Q: What is the target, and where does the binder sit?

A: It is a phage gp6-like head-tail connector protein from Bacteroides. A small two-helix binder lies across several of its helices and adjoining loops. All structures and outcomes here are computed, not measured, with each effect resting on a model's assessment of the interface.

Q: The target sequence is: MRYVTVEDIKKHLYIDFEADDYIIADSIDAAQSIIEKYLNVKLSDLVVDEQLPYPILQAIKIMTGNLYNNRESVAFNSVPYRVPFSFEYLIQPYKNYKRGTEI

The starting binder, our first reference, is: SEEKRKKLIELAKDSEKAAKNLPKTLPQMLKLAAKKIKEADSVEDGGQILRNAIIGMVAAVQEFYKDHTGQAEHILQ

The predicted pose of the binder on its target:
């Protein structure tokens, strides 16, 4: 399930063409997965009043843009870590720490 | 520049939608922080949890500003 649209991402990245819509869609899916793993939650657990909180929505857009902009240099097992400092600040309040896994 | 005016109107609507979501988010961050502080192993850990929540609130407001002003500037170029 996607919580942002390809059009939302295109507005965020100033993209005016359709050729990369498929790549953008895949990047949304990857960004949402990365955020879920980092926070140790399902995004559905963060929904309030039928919406994701604004910080999570923006984090999805930021990570999607990072994956999209670095698509030619990215392998499946690597993540571009030049994500802005604000990305982590946005999402860290929602992190769910598992008992016994502190790393 | 009727095209630019149309894009600015659309951006204003997107901005209103985000502006309605953002105020709901900030109290939620503090509520989560309070719960985590109660469960923290030390006062020092509790202090860091509160700092992180406040930084997160500032980051959320900053991202709203950057994204929506950046979109407006892009439309006007």
């Amino acid at each position: 399930m996607r919580y942002v649209t390809v059009e939302d991402i295109k507005k965020h990245l100033y993209i005016d063409f359709e050729a990369d819509d498929y790549i953008i869609a895949d990047s949304i899916d990857a960004a949402q997965s990365i955020i879920e793993k980092y926070l140790n939650v399902k995004l559905s657990d963060l929904v309030v009043d039928e919406q994701l909180p604004y910080p999570i929505l923006q984090a999805i857009k930021i990570m999607t843009g990072n994956l999209y902009n670095n698509r030619e240099s990215v392998a499946f097992n690597s993540v571009p870590y030049r994500v802005p400092f604000s990305f982590e600040y946005l999402i860290q309040p929602y992190k769910n720490y598992k008992r016994g896994t502190e790393i | 520049s009727e095209e630019k005016r149309k894009k600015l109107i659309e951006l204003a609507k997107d901005s209103e939608k985000a502006a309605k979501n953002l105020p709901k988010t900030l109290p939620q961050m503090l509520k989560l922080a309070a719960k985590k502080i109660k469960e923290a192993d030390s006062v020092e850990d509790g202090g860091q949890i509160l700092r992180n929540a406040i930084i997160g609130m500032v980051a959320a407001v900053q991202e709203f500003y950057k994204d929506h002003t950046g979109q407006a500037e892009h439309i006007l170029q």

The first trial is Asn52Ser, in the binder's second helix, where asparagine rests against target Gln92. What happens?

A: Predicted binding is about the same. Serine only grazes target Gln92 and Pro93, so the original contact seems dispensable.

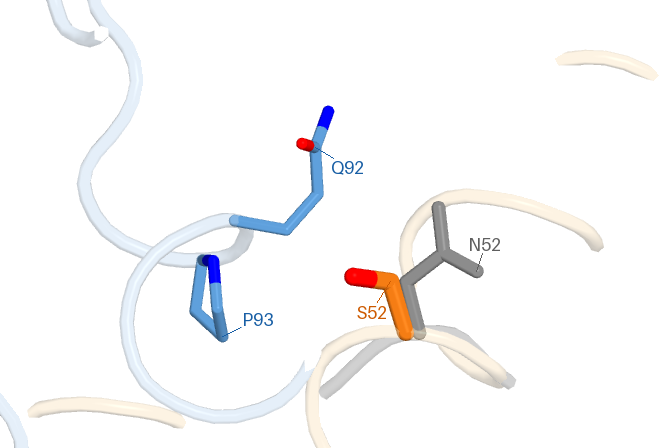
Asn52Ser beside target Gln92 and Pro93, with the old side chain gray, the new one orange and target residues blue. Dashes in these pictures mark polar contacts in a single prediction; the text goes by what most predictions agree on, which may be fewer bonds.

Q: Ala60, in the same helix, touches target Pro55. What about Ala60Met?

A: Predicted binding holds level. Methionine reaches target Tyr54 as well, while binder Gln28 trades target Val48 for Tyr94. There appears to be room here, but no reward for filling it.

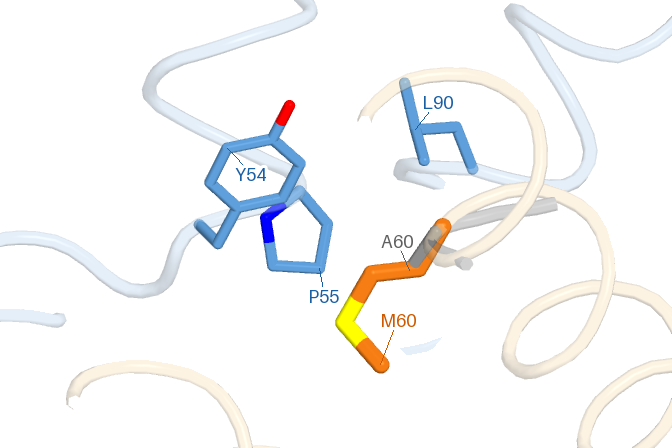
Ala60Met with target Tyr54, Pro55 and Leu90.

Q: Gly56, one turn earlier, just brushes target Tyr89 and Pro93. How does Gly56Leu fare?

A: Predicted binding is far weaker, and the model cannot place the binder reliably. The helix probably lies too close to the target to admit leucine.

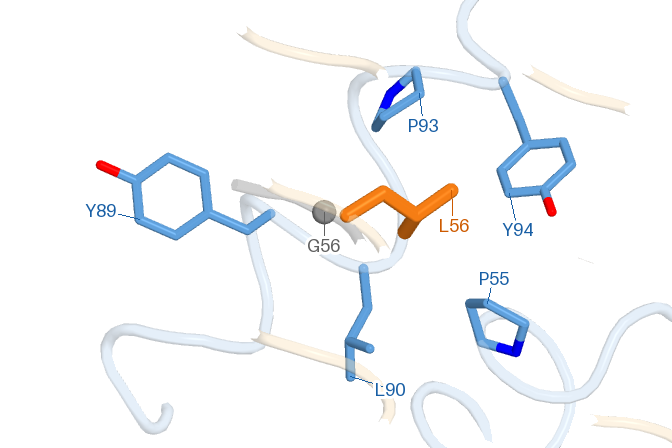
Gly56Leu amid target Pro55, Tyr89, Leu90, Pro93 and Tyr94.

Q: And Gly56Pro, at that same glycine?

A: Predicted binding is weaker, again without a dependable arrangement of the chains. Proline adds bulk too, and lacks the backbone NH that a helix uses for hydrogen bonding. Glycine stays.

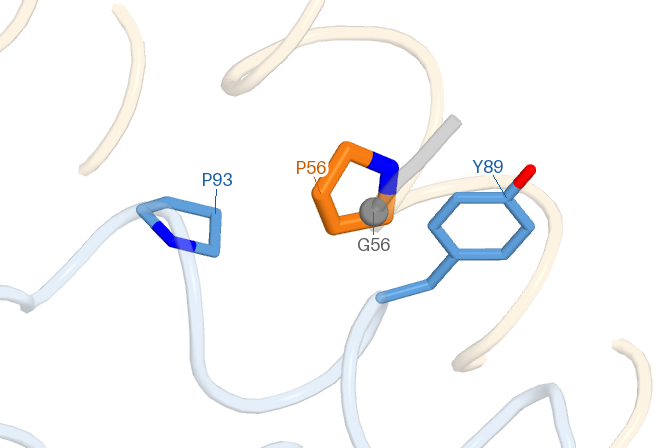
Gly56Pro near target Tyr89 and Pro93.

Q: Ala59, also in the second helix, contacts target Leu90. What does Ala59Val do?

A: It makes predicted binding stronger and joins the reference. Valine meets target Ser86, Tyr89 and Leu90, probably filling space that alanine leaves empty. Elsewhere, binder Lys24 gains a salt bridge to target Asp49.

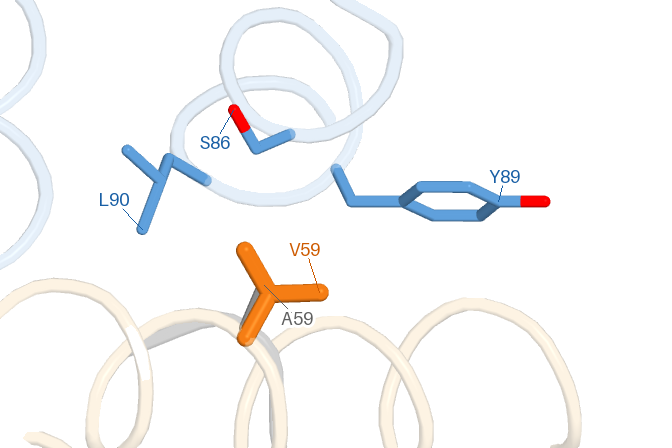
Ala59Val against target Ser86, Tyr89 and Leu90.

Q: In the first helix, Thr25 lies against target Pro53 and Pro55. How about Thr25Ser?

A: Predicted binding is far stronger, and the change is carried forward. Serine keeps only the Pro55 contact. The contacts alone don't explain the gain, though shedding a methyl group may relieve crowding beside the rigid prolines.

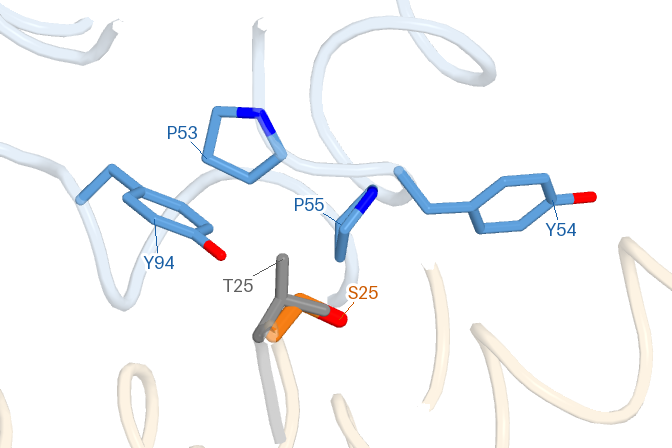
Thr25Ser with target Pro53, Tyr54, Pro55 and Tyr94.

Q: Lys13, earlier in that helix, has no lasting target contact. What comes of Lys13Glu?

A: Little changes in predicted binding. Glutamate finds no partner either, which probably explains why reversing the charge is tolerated.

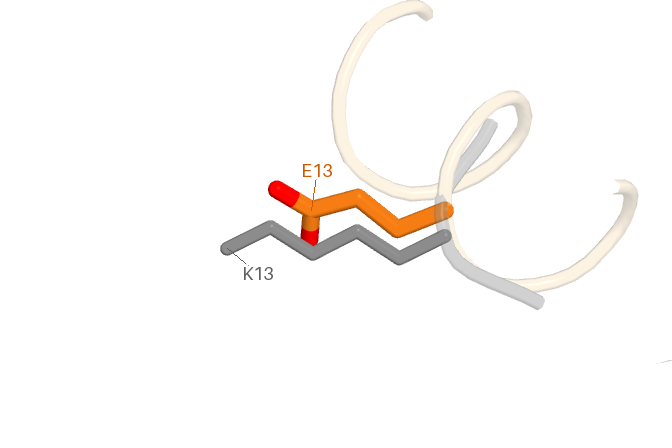
Lys13Glu, with no target residue near enough to draw.

Q: Asp45, in the second helix, is also clear of the target. What about Asp45Glu?

A: Predicted binding stays much as it is. The longer side chain keeps the charge and still engages nothing on the target.

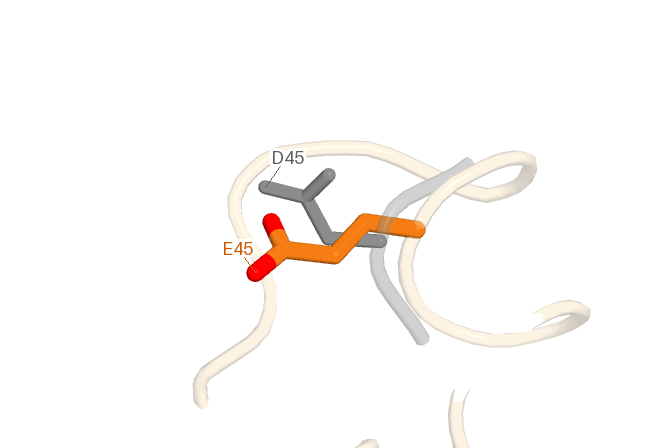
Asp45Glu, with no target residue in view.

Q: Ile55, further along, leans on target Tyr89. What follows from Ile55Ala?

A: There is no clear shift in predicted binding. Alanine still touches that tyrosine, suggesting a methyl group suffices. The reference keeps isoleucine.

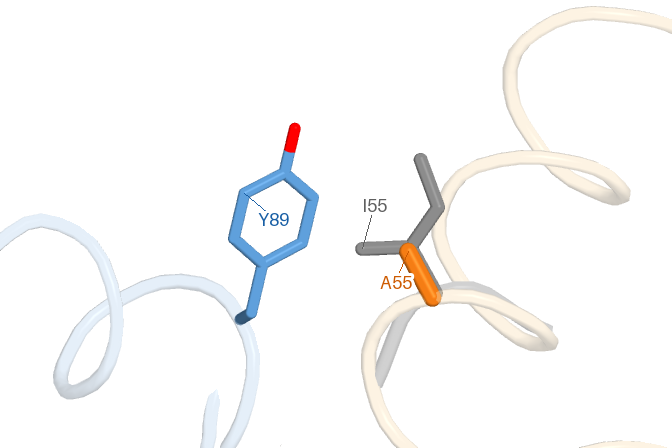
Ile55Ala beside target Tyr89.

Q: Val43, near the start of the second helix, makes no steady target contact. And Val43Pro?

A: Predicted binding is essentially unchanged. Proline also stays off the target, and is generally easier to accommodate in a helix's first turn than in its middle.

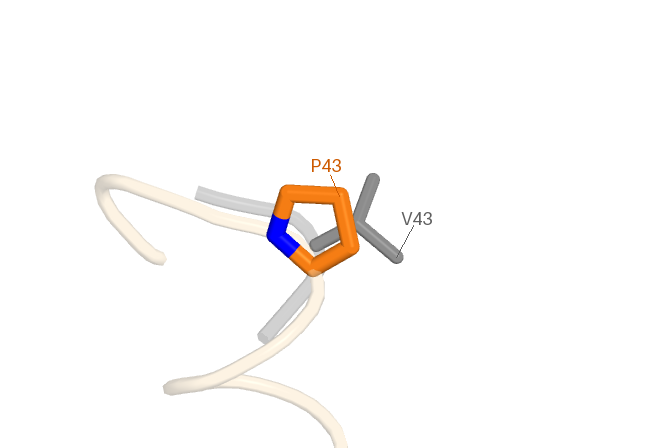
Val43Pro, with no target residue close enough to show.

Q: Ala18, in the first helix, sits against target Tyr54. How does Ala18Phe do?

A: Weaker binding is predicted, although the ring touches target Leu57 and Lys61 as well as Tyr54. Binder Asp14 also ends up near target Asp8. The bulk may shift the helix and bring those like charges together.

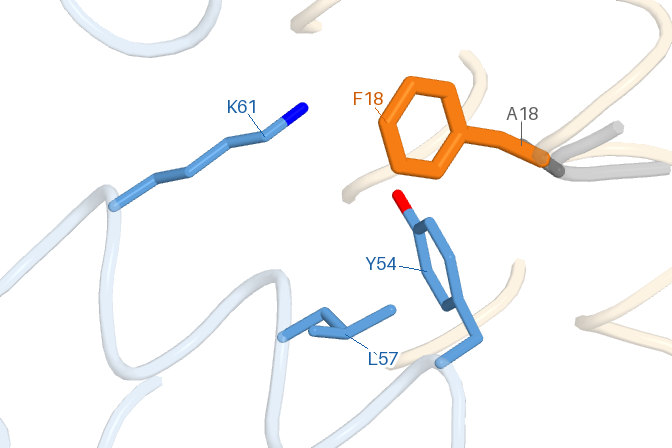
Ala18Phe with target Tyr54, Leu57 and Lys61.

Q: Lys24, in the same helix, only skims target Asp49 in the current reference. What about Lys24Met?

A: Predicted binding weakens, even though binder Ser25 gains a hydrogen bond to the backbone of target Tyr54. Methionine skims Asp49 too but is uncharged, so the likely cost is lost attraction to that acid.

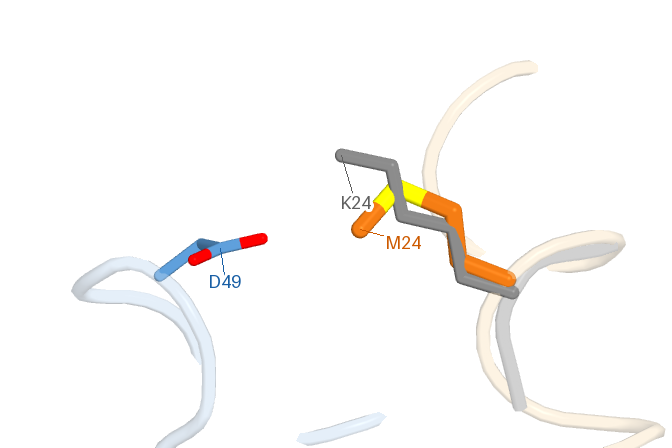
Lys24Met near target Asp49.

Q: Lys17, two turns earlier, makes glancing contact with target Gln51. What does Lys17Asn do?

A: It leaves predicted binding about level. The shorter asparagine loses that contact, which apparently contributes little.

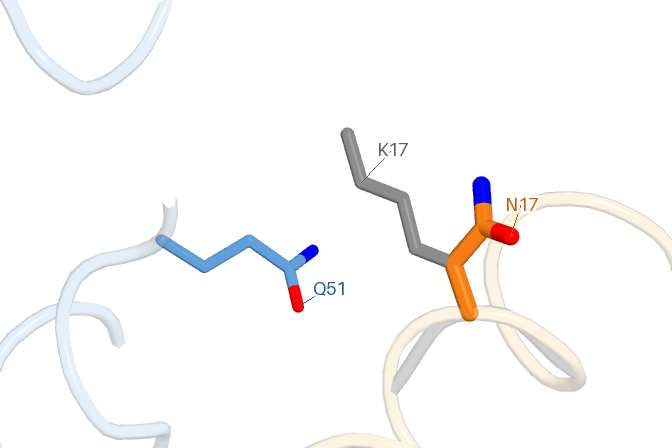
Lys17Asn near target Gln51.

Q: Asn21, in the first helix, hydrogen-bonds to the backbone of target Leu52 and Tyr54 and rests on the latter. How does Asn21Gln fare?

A: Predicted binding is weaker. Glutamine bonds to target Gln51 instead, and the backbone of binder Phe64 loses its hydrogen bond to Tyr54. One extra carbon seems to carry the amide past its backbone partners.

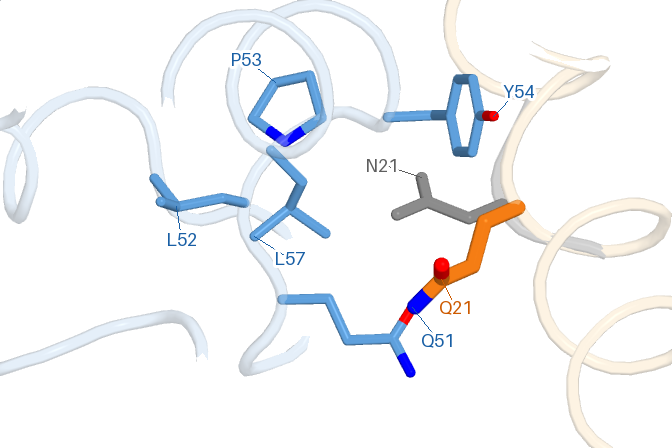
Asn21Gln with target Gln51, Leu52, Pro53, Tyr54 and Leu57.

Q: Pro23, within that helix, has no persistent target contact. What happens with Pro23Leu?

A: Stronger binding is predicted, so this becomes the reference. Leucine stays off the target, but binder Asn21 now touches target Pro53, and binder Ser25 bonds to the backbone of target Tyr54. Binder Glu63 loses its bond to target Ser86. Removing proline plausibly lets the helix present its neighboring side chains better.

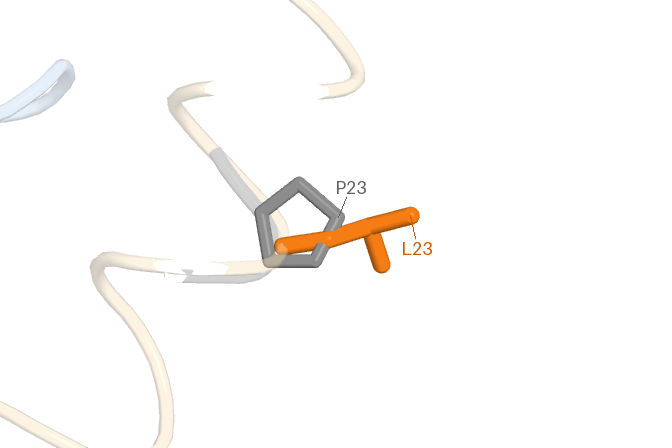
Pro23Leu, with no target residue within drawing range.

Q: Asn21 now has that Pro53 contact along with its earlier ones. What does Asn21Gln do in this reference?

A: Again, predicted binding is weaker. Glutamine rests on target Tyr54 but makes neither backbone bond, supporting the idea that asparagine's length matters.

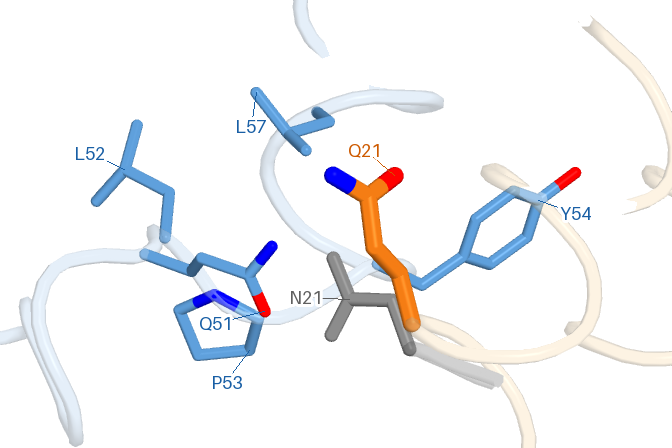
Asn21Gln in the Leu23 binder, with target Gln51, Leu52, Pro53, Tyr54 and Leu57.

Q: Val59 currently contacts target Ser86 and Leu90. What about Val59His?

A: Predicted binding is comparable, and valine stays. Histidine touches target Ser86 and Tyr89, while binder Lys36 loses contact with target Tyr97. Both valine and histidine exceed alanine in size, so filling space may matter more than exact chemistry.

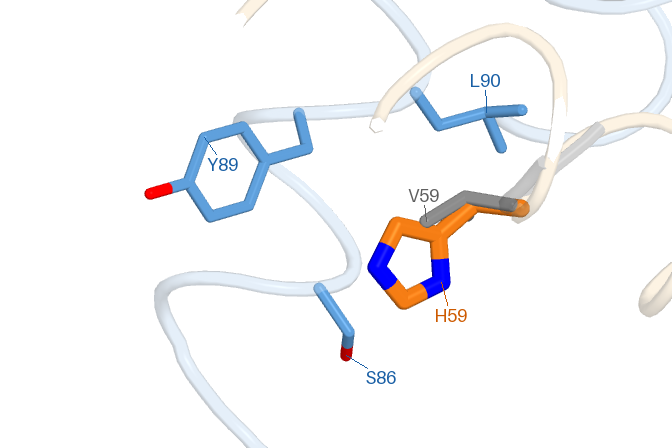
Val59His with target Ser86, Tyr89 and Leu90.

Q: Leu22, in the first helix, presses against target Tyr54. And Leu22Arg?

A: Predicted binding becomes far weaker, with no trustworthy placement of the binder. A long, charged side chain probably disrupts the nonpolar packing around that ring.

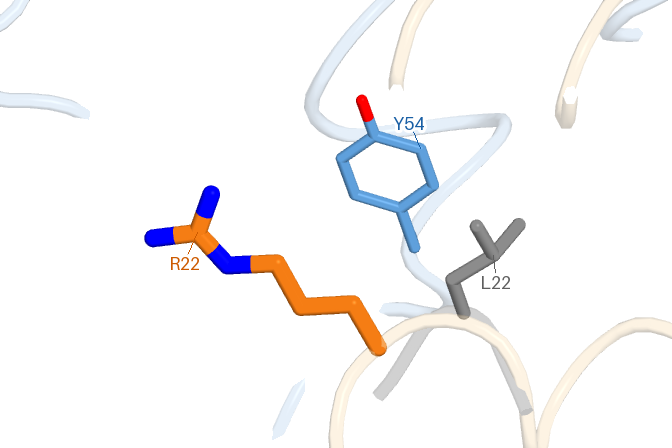
Leu22Arg beside target Tyr54.

Q: Asp67, in the second helix, hydrogen-bonds to target His12 and Gln58 and forms a salt bridge with target Lys61. How does Asp67Glu do?

A: Predicted binding is similar. Glutamate keeps both hydrogen bonds and lies against His12, but the salt bridge goes, as does the bond from binder His74 to target Asp16. The gains and losses may offset each other.

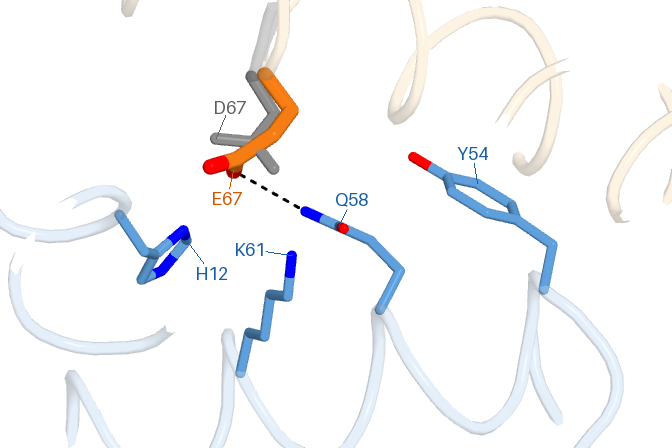
Asp67Glu with target His12, Tyr54, Gln58 and Lys61.

Q: Which design is best overall?

A: It is Pro23Leu/Thr25Ser/Ala59Val, with far stronger predicted binding than the start and a confidently modelled interface.

Its sequence is: SEEKRKKLIELAKDSEKAAKNLLKSLPQMLKLAAKKIKEADSVEDGGQILRNAIIGMVVAVQEFYKDHTGQAEHILQ

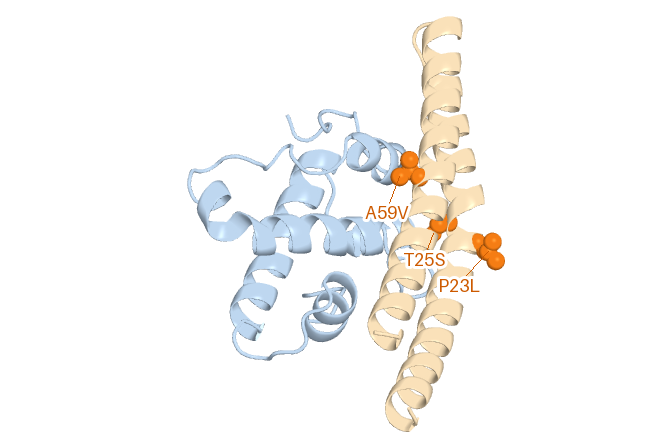
The final complex, with the target pale blue, the binder pale orange and the side chains that differ from the start as orange spheres.

Q: What does this target want from a binder?

A: The predictions favor a close fit around target Tyr54 and Pro55: small Ala18, nonpolar Leu22, compact Ser25, and Asn21 for backbone hydrogen bonds. They also favor a positive charge at binder position 24, near target Asp49, and leucine over proline at 23.

On the binder's second helix, they favor glycine at 56 and something larger than alanine at 59, facing target Ser86, Tyr89 and Leu90. Either acid serves at 67, beside target His12 and Gln58. Binder Met29, Leu32, Lys36 and Phe64 also contact the target, but no trial tests them.

The changes to avoid, by these predictions, are bulk at binder positions 18 and 56, proline at 56, a longer amide at 21, arginine at 22 and loss of the charge at 24.